Mutating a nanobody against a DUF2624 protein

The target is a DUF2624 domain-containing protein from the Terrabacteria group.

Target sequence: MNIYLISEYVNRLKKSDITYYAEKQGISLDKEEIELIYNYIKKDYKTIIYGNPKDILNEIKFKVKPLTYNKIENLYIKFKDKIDMFTQNIREG

Starting nanobody, numbered sequentially: QVQLQESGGGLVQAGGSLRLSCAASGRTYSILILGWFRQAPGKEREFVAAIWVVNGSTNYADSVKGRFTISRDNAKNTVYLQMNSLKPEDTAVYYCAALALGFFLFAEVYWGQGTQVTVSS

Modelled complex:
Amino acid sequence: MNIYLISEYVNRLKKSDITYYAEKQGISLDKEEIELIYNYIKKDYKTIIYGNPKDILNEIKFKVKPLTYNKIENLYIKFKDKIDMFTQNIREG
Amino acid sequence: QVQLQESGGGLVQAGGSLRLSCAASGRTYSILILGWFRQAPGKEREFVAAIWVVNGSTNYADSVKGRFTISRDNAKNTVYLQMNSLKPEDTAVYYCAALALGFFLFAEVYWGQGTQVTVSS
Repeated sequence: MNIYLISEYVNRLKKSDITYYAEKQGISLDKEEIELIYNYIKKDYKTIIYGNPKDILNEIKFKVKPLTYNKIENLYIKFKDKIDMFTQNIREG
Repeated sequence: QVQLQESGGGLVQAGGSLRLSCAASGRTYSILILGWFRQAPGKEREFVAAIWVVNGSTNYADSVKGRFTISRDNAKNTVYLQMNSLKPEDTAVYYCAALALGFFLFAEVYWGQGTQVTVSS
């Protein structure tokens, strides 16, 4: 398995996929927010998934509704907790 | 979904070696991390080793560093755990695990059924 398969997943991503999955999570996105999130995923998915997306999250914070940002931040926290299971950095809660 | 099947467990004398295999099937293109965990009787499941699919970066629990090696066959959707210098303390059921990405940051951990490793003194 290689990085090409993850790239292919991101390359196939459509804006309608973002709308669909956000609605499943109770996140109501306007058209500008959909465009923003789509562009960050297309441009920066490696940083978001494999790196430290702190600067990206800080940029998003000032470009989306506060409730939207809170839900995005919570999604990242849950994702990081699952990553941490595989790095021996288990968070105590 | 993702399915994982472990193999290669068994009985081995202290100081010996054993190689575990884990074959992944299903939506394997979504896997970000493959790893091994273990659970000894009466203890909580603990992390052993992991490998990132994208670049082959590895992590190990301190208790196995220098003795265990995780590796992957890129073509076969298979991850291996080479266990050397085995100790009775390594006796456990070993579980293969995969962190698989759904949409964006929605990820799930998938588990195999486990394979028993028993190290006799």

All structures and binding effects here are inferred by computation, not observed.

Trial 1. Q: What does F103V in the binder's CDR3 do? A: It is predicted to be tolerated, and the starting design stays the baseline. Valine keeps the ring's contacts with target Ile18 and Tyr21, adds Leu13 and Asp17, and hydrogen-bonds through its backbone to Tyr9. An aromatic ring seems unnecessary here.

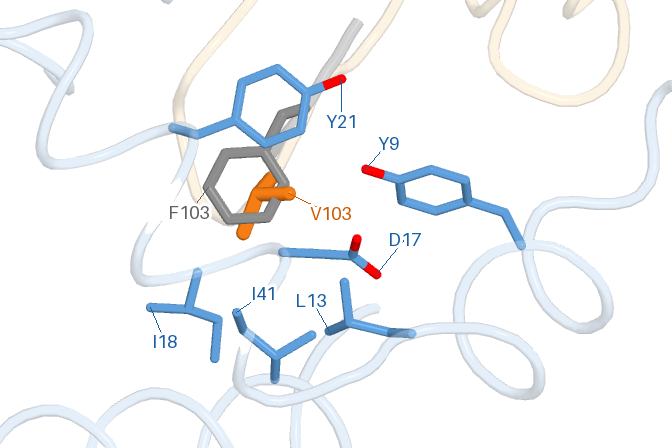
F103V, with the old side chain gray, the new one orange, and target residues including Ile18 and Tyr21 blue. Only one of the repeated predictions is pictured each time, with dashes for its possible hydrogen bonds; the text goes by what most predictions agree on, which may be fewer bonds.

Trial 2. Q: How do I31E and L32S in CDR1 fare? A: They are expected to reduce affinity. Glu31 meets target Tyr9, where isoleucine only grazed Ile6, but Ser32 gives up target Ile49 and Phe79, and the pose shifts. Losing hydrophobic contact may be the cost, though neither mutation is tested alone.

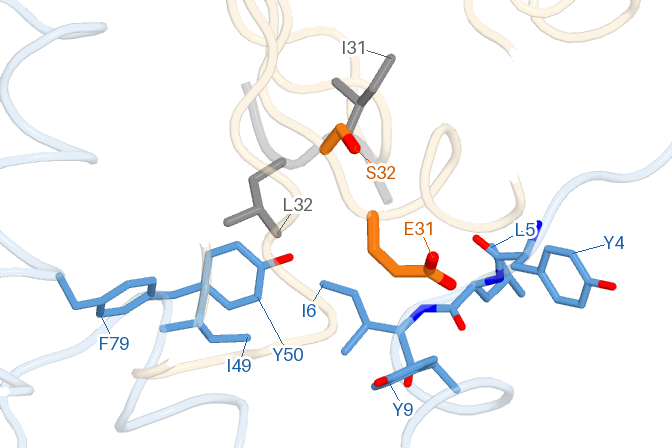
I31E and L32S near target Ile6, Tyr9, Ile49 and Phe79.

Trial 3. Q: What follows from A50E in CDR2 with L105G in CDR3? A: The predicted loss is large, with no reliable binding pose. In the baseline, Ala50 touches target Phe86, and Leu105 sits among target Ile48, Leu75, Tyr76 and Phe79. Burying a charge or emptying that hydrophobic pocket could each be responsible.

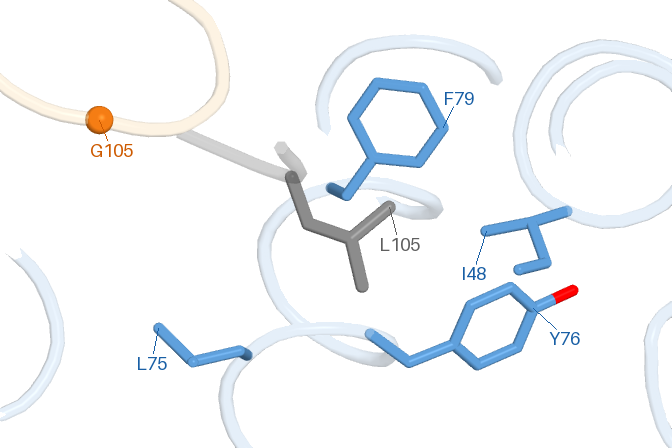
L105G laid onto the earlier pose, among target Ile48, Leu75, Tyr76 and Phe79.

Trial 4. Q: What about F103I in CDR3? A: Predicted binding is about level, and the baseline stands. Isoleucine keeps target Tyr21 and trades Ile18 for Leu13 and Asp17, while binder Phe104 loses target Ile48. Another branched hydrophobic residue apparently serves as well as the ring.

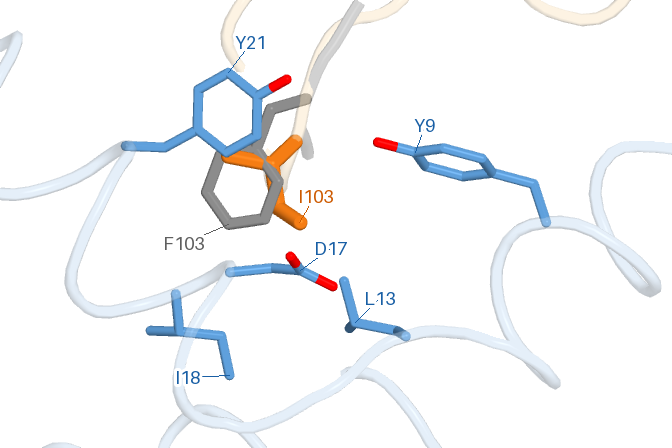
F103I beside target Leu13, Asp17, Ile18 and Tyr21.

Trial 5. Q: How does F103L compare? A: It is predicted to be neutral and is not kept. Leucine lies against target Tyr9 and Tyr21, with a backbone hydrogen bond to Tyr9. This may offset losing target Ile18 and some contacts made by neighboring CDR3 residues.

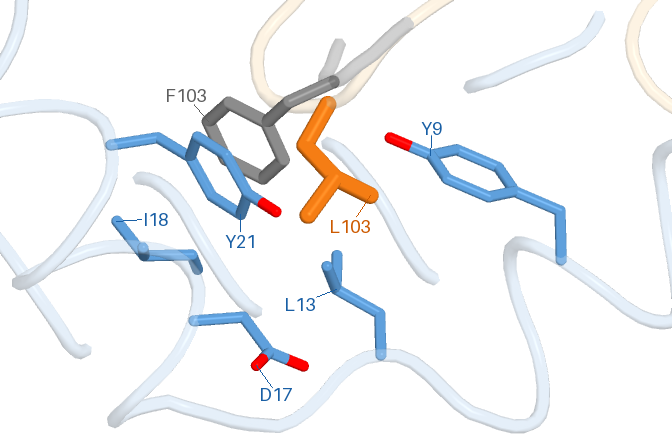
F103L beside target Tyr9, Ile18 and Tyr21.

Trial 6. Q: What happens with Y29H and L32Q in CDR1? A: The pair is predicted to destabilize the complex. His29 loses a faint touch on target Leu5 and Ile6, and Gln32 leaves target Ile49 and Phe79 for Tyr9 as the binder shifts. Like trial 2, this suggests that polar residues suit position 32 poorly, without isolating the effect.

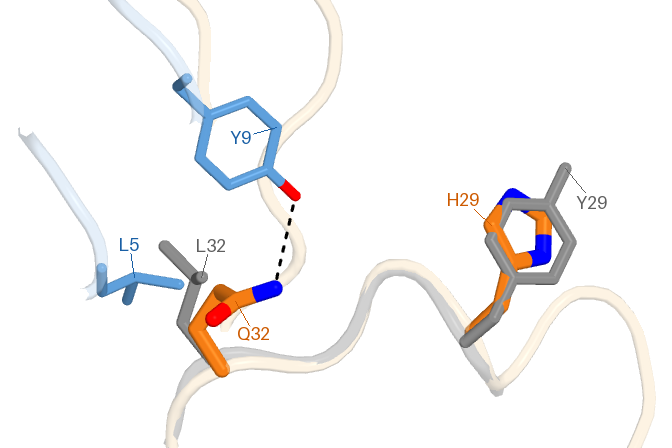
Y29H and L32Q near target Leu5 and Tyr9, with the old binder laid onto the new pose.

Trial 7. Q: What is the effect of L99Y in CDR3? A: It is predicted to be severely damaging, and no dependable pose emerges. Binder Leu99 normally nestles against target Lys82, Ile83 and Phe86. The longer, rigid tyrosine probably cannot fit against this helix.

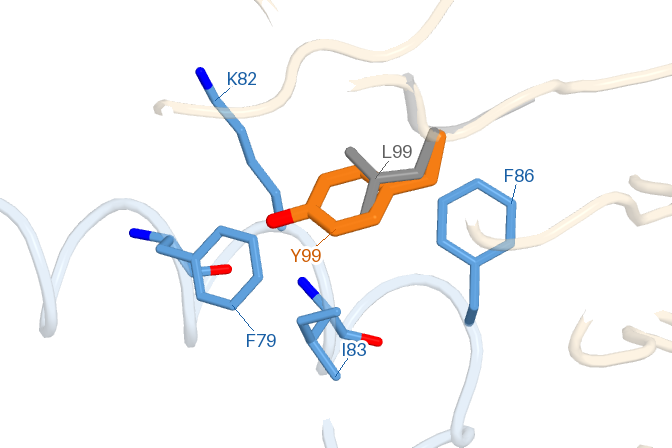
L99Y laid onto the earlier pose, near target Phe79, Lys82, Ile83 and Phe86.

Trial 8. Q: How does V54M in CDR2 combine with L99G? A: The result is a poorer predicted binder. In a shifted pose, Met54 keeps target Tyr50 and exchanges Ile3 for Asn2, with backbone hydrogen bonding. Gly99 loses target Lys82 and Ile83 and only brushes Phe86. Position 99 may need a close fit, with glycine too small and tyrosine too large.

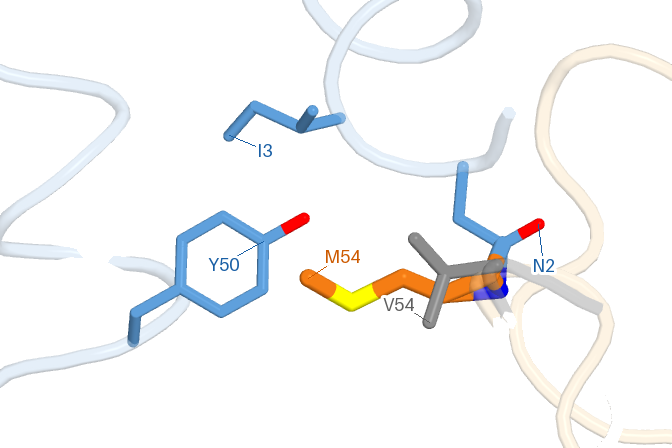
V54M near target Asn2, Ile3 and Tyr50, with the old binder laid onto the new pose.

Trial 9. Q: What if N59S in CDR2 accompanies F103I? A: Expected affinity hardly changes, and neither is adopted. Ser59 replaces contact with target Thr87 by a hydrogen bond to the backbone of Phe86, while Ile103 touches target Leu13 and Tyr21 but not Ile18. These look like even exchanges.

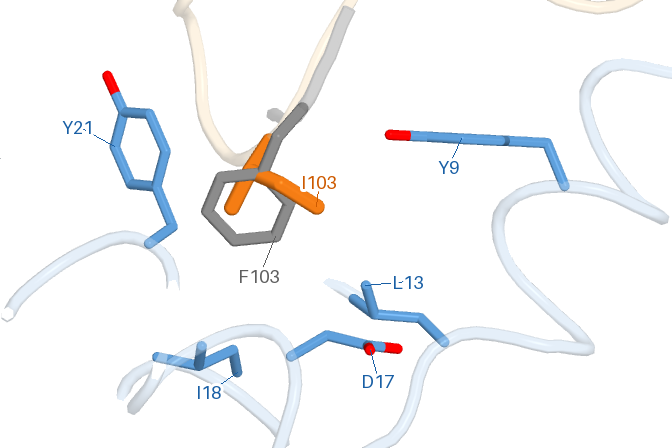
F103I with target Leu13, Ile18 and Tyr21.

Trial 10. Q: Where do I33T in CDR1 and L99I in CDR3 lead? A: They bring a large predicted loss, and the binder cannot be placed with confidence. Both original residues touch target Phe86. Threonine adds polarity there and isoleucine branches closer to the backbone than leucine, so either could disturb a snug hydrophobic fit.

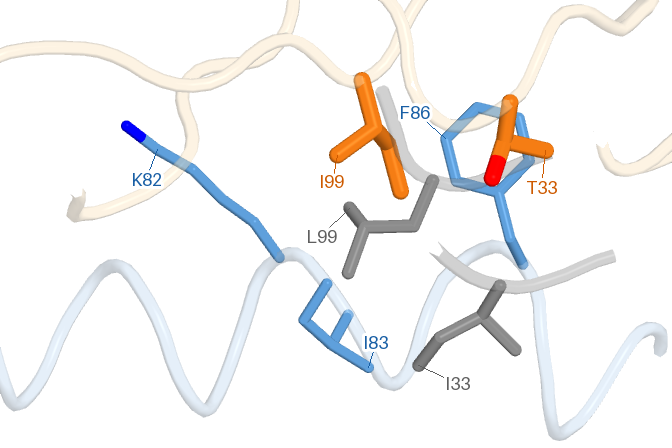
I33T and L99I near target Lys82, Ile83 and Phe86.

Trial 11. Q: What does G102L in CDR3 do? A: It gives a predicted gain and becomes the baseline. Glycine's backbone hydrogen bond to target Tyr9 goes, and leucine only skims Tyr9 and Tyr21. However, binder Phe104 gains target Tyr45 and Ile49, and binder Tyr29 gains target Tyr4. The benefit may be indirect, through a less flexible or reshaped loop.

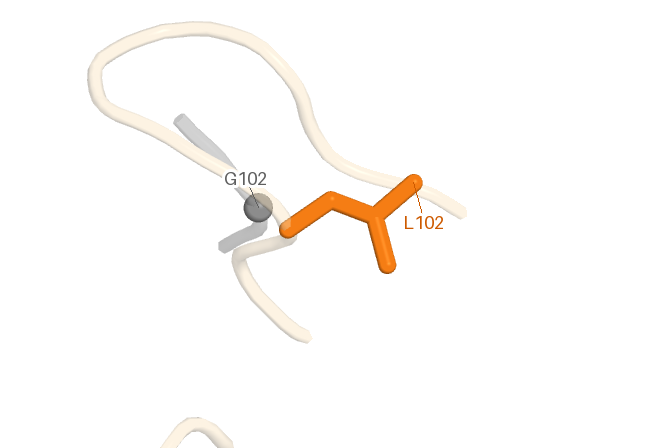
G102L, with no target residue near enough to be drawn.

Trial 12. Q: How do F103E and L105F in CDR3 fare? A: They are expected to reduce affinity. Glu103 keeps target Tyr21 but loses Leu13, Asp17 and Ile18, perhaps repelled by the aspartate. Phe105 reaches target Ile41 and Ile48 but leaves Leu75, Tyr76 and Phe79, and binder Phe104 also sheds contacts. The new ring may be too bulky for leucine's pocket.

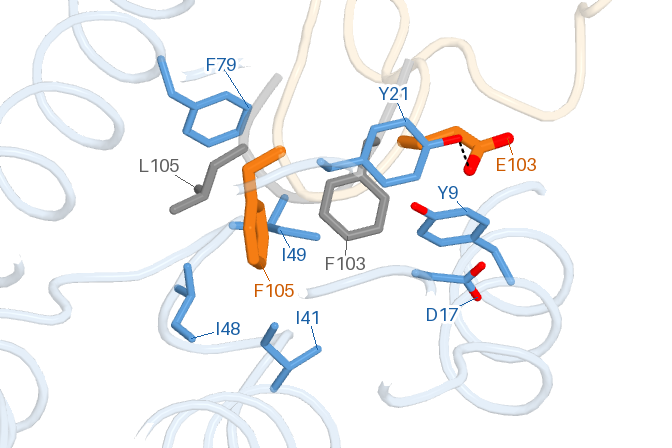
F103E and L105F near target Asp17, Tyr21, Ile41, Ile48 and Phe79.

Trial 13. Q: What about V53I and N59G in CDR2? A: The pair is predicted to be tolerated, leaving the baseline as it is. Ile53 lets go of target Ile3, and Gly59 loses target Thr87 and a hydrogen bond to the Phe86 backbone. These contacts appear to contribute little.

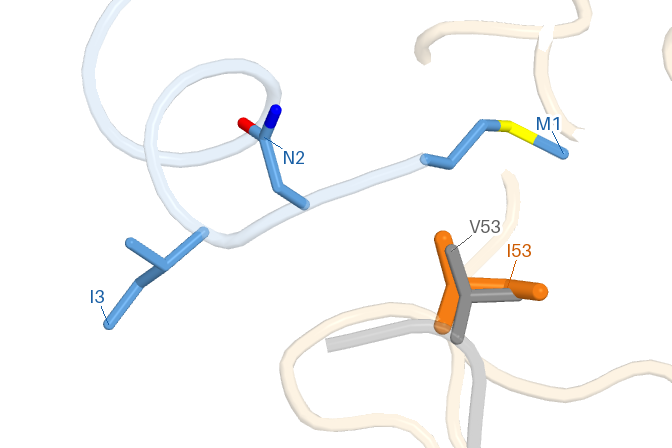
V53I near target Met1, Asn2 and Ile3.

Trial 14. Q: What comes of F104Y and V109A in CDR3? A: They make a poorer predicted binder. Tyr104 retains target Ile41, Tyr45 and Ile48 but loses Ile49 and a backbone hydrogen bond to Tyr9. Ala109 keeps target Phe86 but not Met85. Either a hydroxyl in a hydrophobic patch or the shortened side chain may outweigh new contacts near the target's N-terminus.

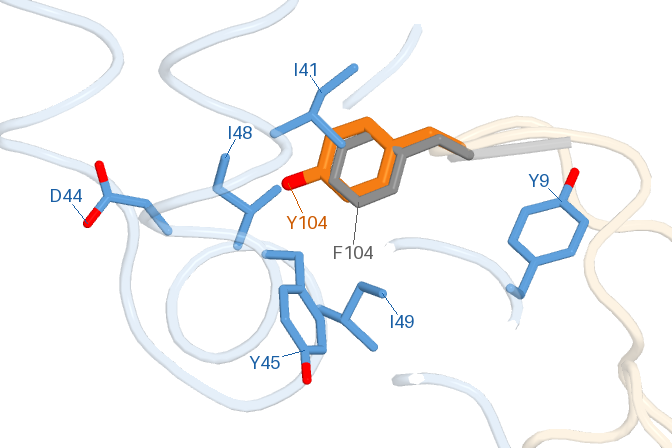
F104Y among target Tyr9, Ile41, Tyr45, Ile48 and Ile49.

Trial 15. Q: What happens with S30L in CDR1 and A50G in CDR2? A: Together they are expected to enhance affinity, and both join the baseline. Leu30 reaches target Tyr4 and Ile6, where serine had no lasting contact, although binder Tyr29 loses Tyr4. Gly50 eases off target Phe86, and binder Trp52 gains target Thr87. The added hydrophobic contact is a plausible cause, but the mutations' shares are unknown.

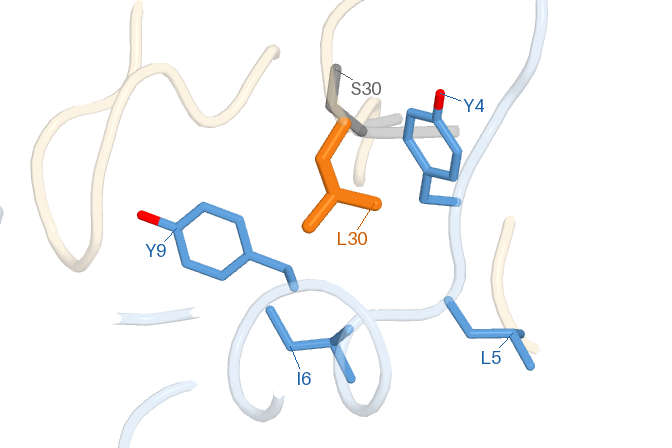
S30L beside target Tyr4, Leu5, Ile6 and Tyr9.

Trial 16. Q: How does L32Y in CDR1 combine with N59H in CDR2? A: The pair is predicted to destabilize the complex greatly. Tyr32 keeps target Phe79 and adds Ile83, and His59 still meets target Thr87. Binder Leu30 and Val109 lose target Ile6 and Met85, respectively. These modest changes do not explain so large a drop.

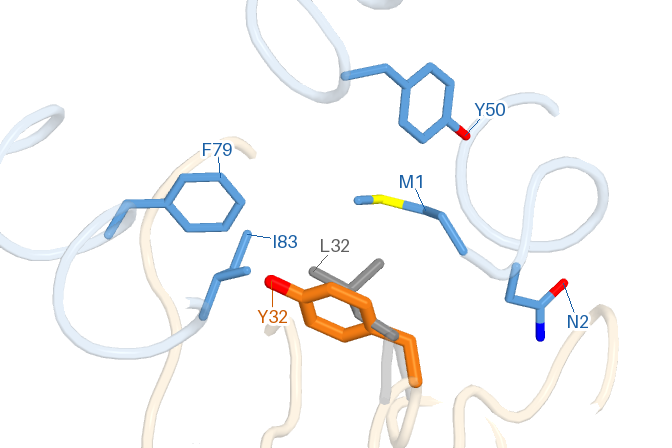
L32Y near target Tyr50, Phe79 and Ile83.

Trial 17. Q: What is the effect of A100R and F104I in CDR3? A: They are predicted to be advantageous and are carried forward. Position 100 has no persistent target contact before or after. Ile104 keeps target Ile41 and Ile49 but drops Tyr45, Ile48 and the backbone bond to Tyr9. The contacts do not account for the gain, which might reflect loop shape or an exposed charge.

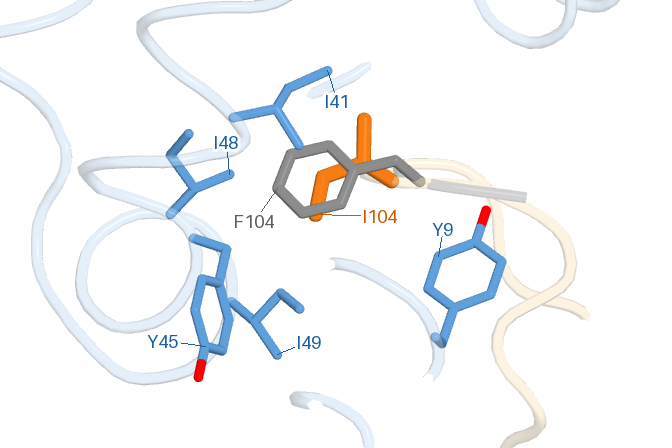
F104I among target Ile41, Tyr45, Ile48 and Ile49.

Trial 18. Q: What follows from G50I in CDR2 with F103W in CDR3? A: The result is a predicted loss. Ile50 contacts target Phe86 and Thr87 where glycine hardly reached, but binder Ile33 and Asn59 lose target Ile83 and Thr87, respectively. Trp103 holds target Tyr21 while leaving Leu13, Asp17 and Ile18. Either replacement may be too bulky.

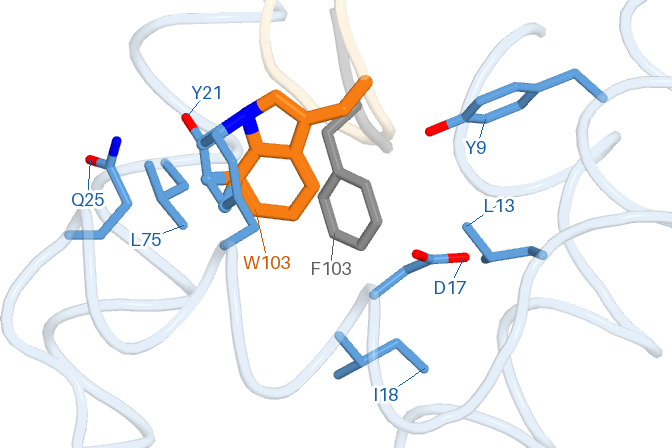
F103W near target Leu13, Asp17, Ile18 and Tyr21.

The best design is that of trial 17, a far better predicted binder than the start, with a confidently modelled interface. It carries S30L, A50G, A100R, G102L and F104I.

Final sequence: QVQLQESGGGLVQAGGSLRLSCAASGRTYLILILGWFRQAPGKEREFVAGIWVVNGSTNYADSVKGRFTISRDNAKNTVYLQMNSLKPEDTAVYYCAALRLLFILFAEVYWGQGTQVTVSS

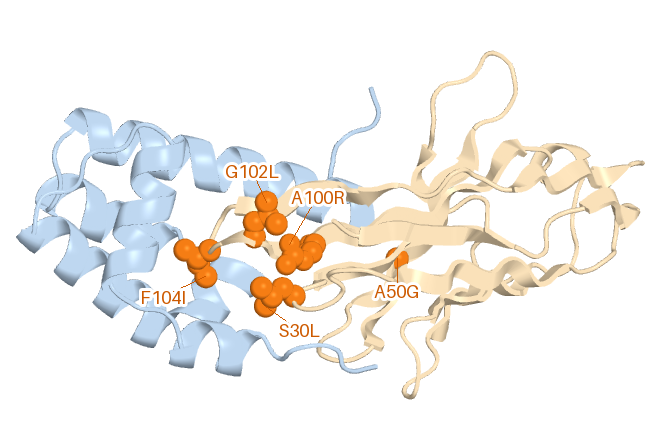
The final complex, with the target pale blue, the binder pale orange and the mutated side chains as orange spheres.

The predictions favor a largely hydrophobic binder surface with closely fitted side chains. Binder Ile33, Phe37, Phe47, Leu99 and Val109 surround target Phe86, while binder Leu32 and Leu105 cover the region around target Phe79. Leucine is favored at 32, 99 and 105: every variant replacing one fares worse, although only L99Y is tested alone. Position 103 accepts phenylalanine, valine, isoleucine or leucine against target Tyr21, and positions 53 and 59 seem to matter less.

The predicted gains come with leucine at 102, leucine at 30 paired with glycine at 50, and isoleucine at 104 paired with arginine at 100. Mostly on the evidence of paired mutations, the predictions disfavor polar residues at 32 and 33, charge or added bulk at 50 and 103, and changes of size or shape at 99 and 105.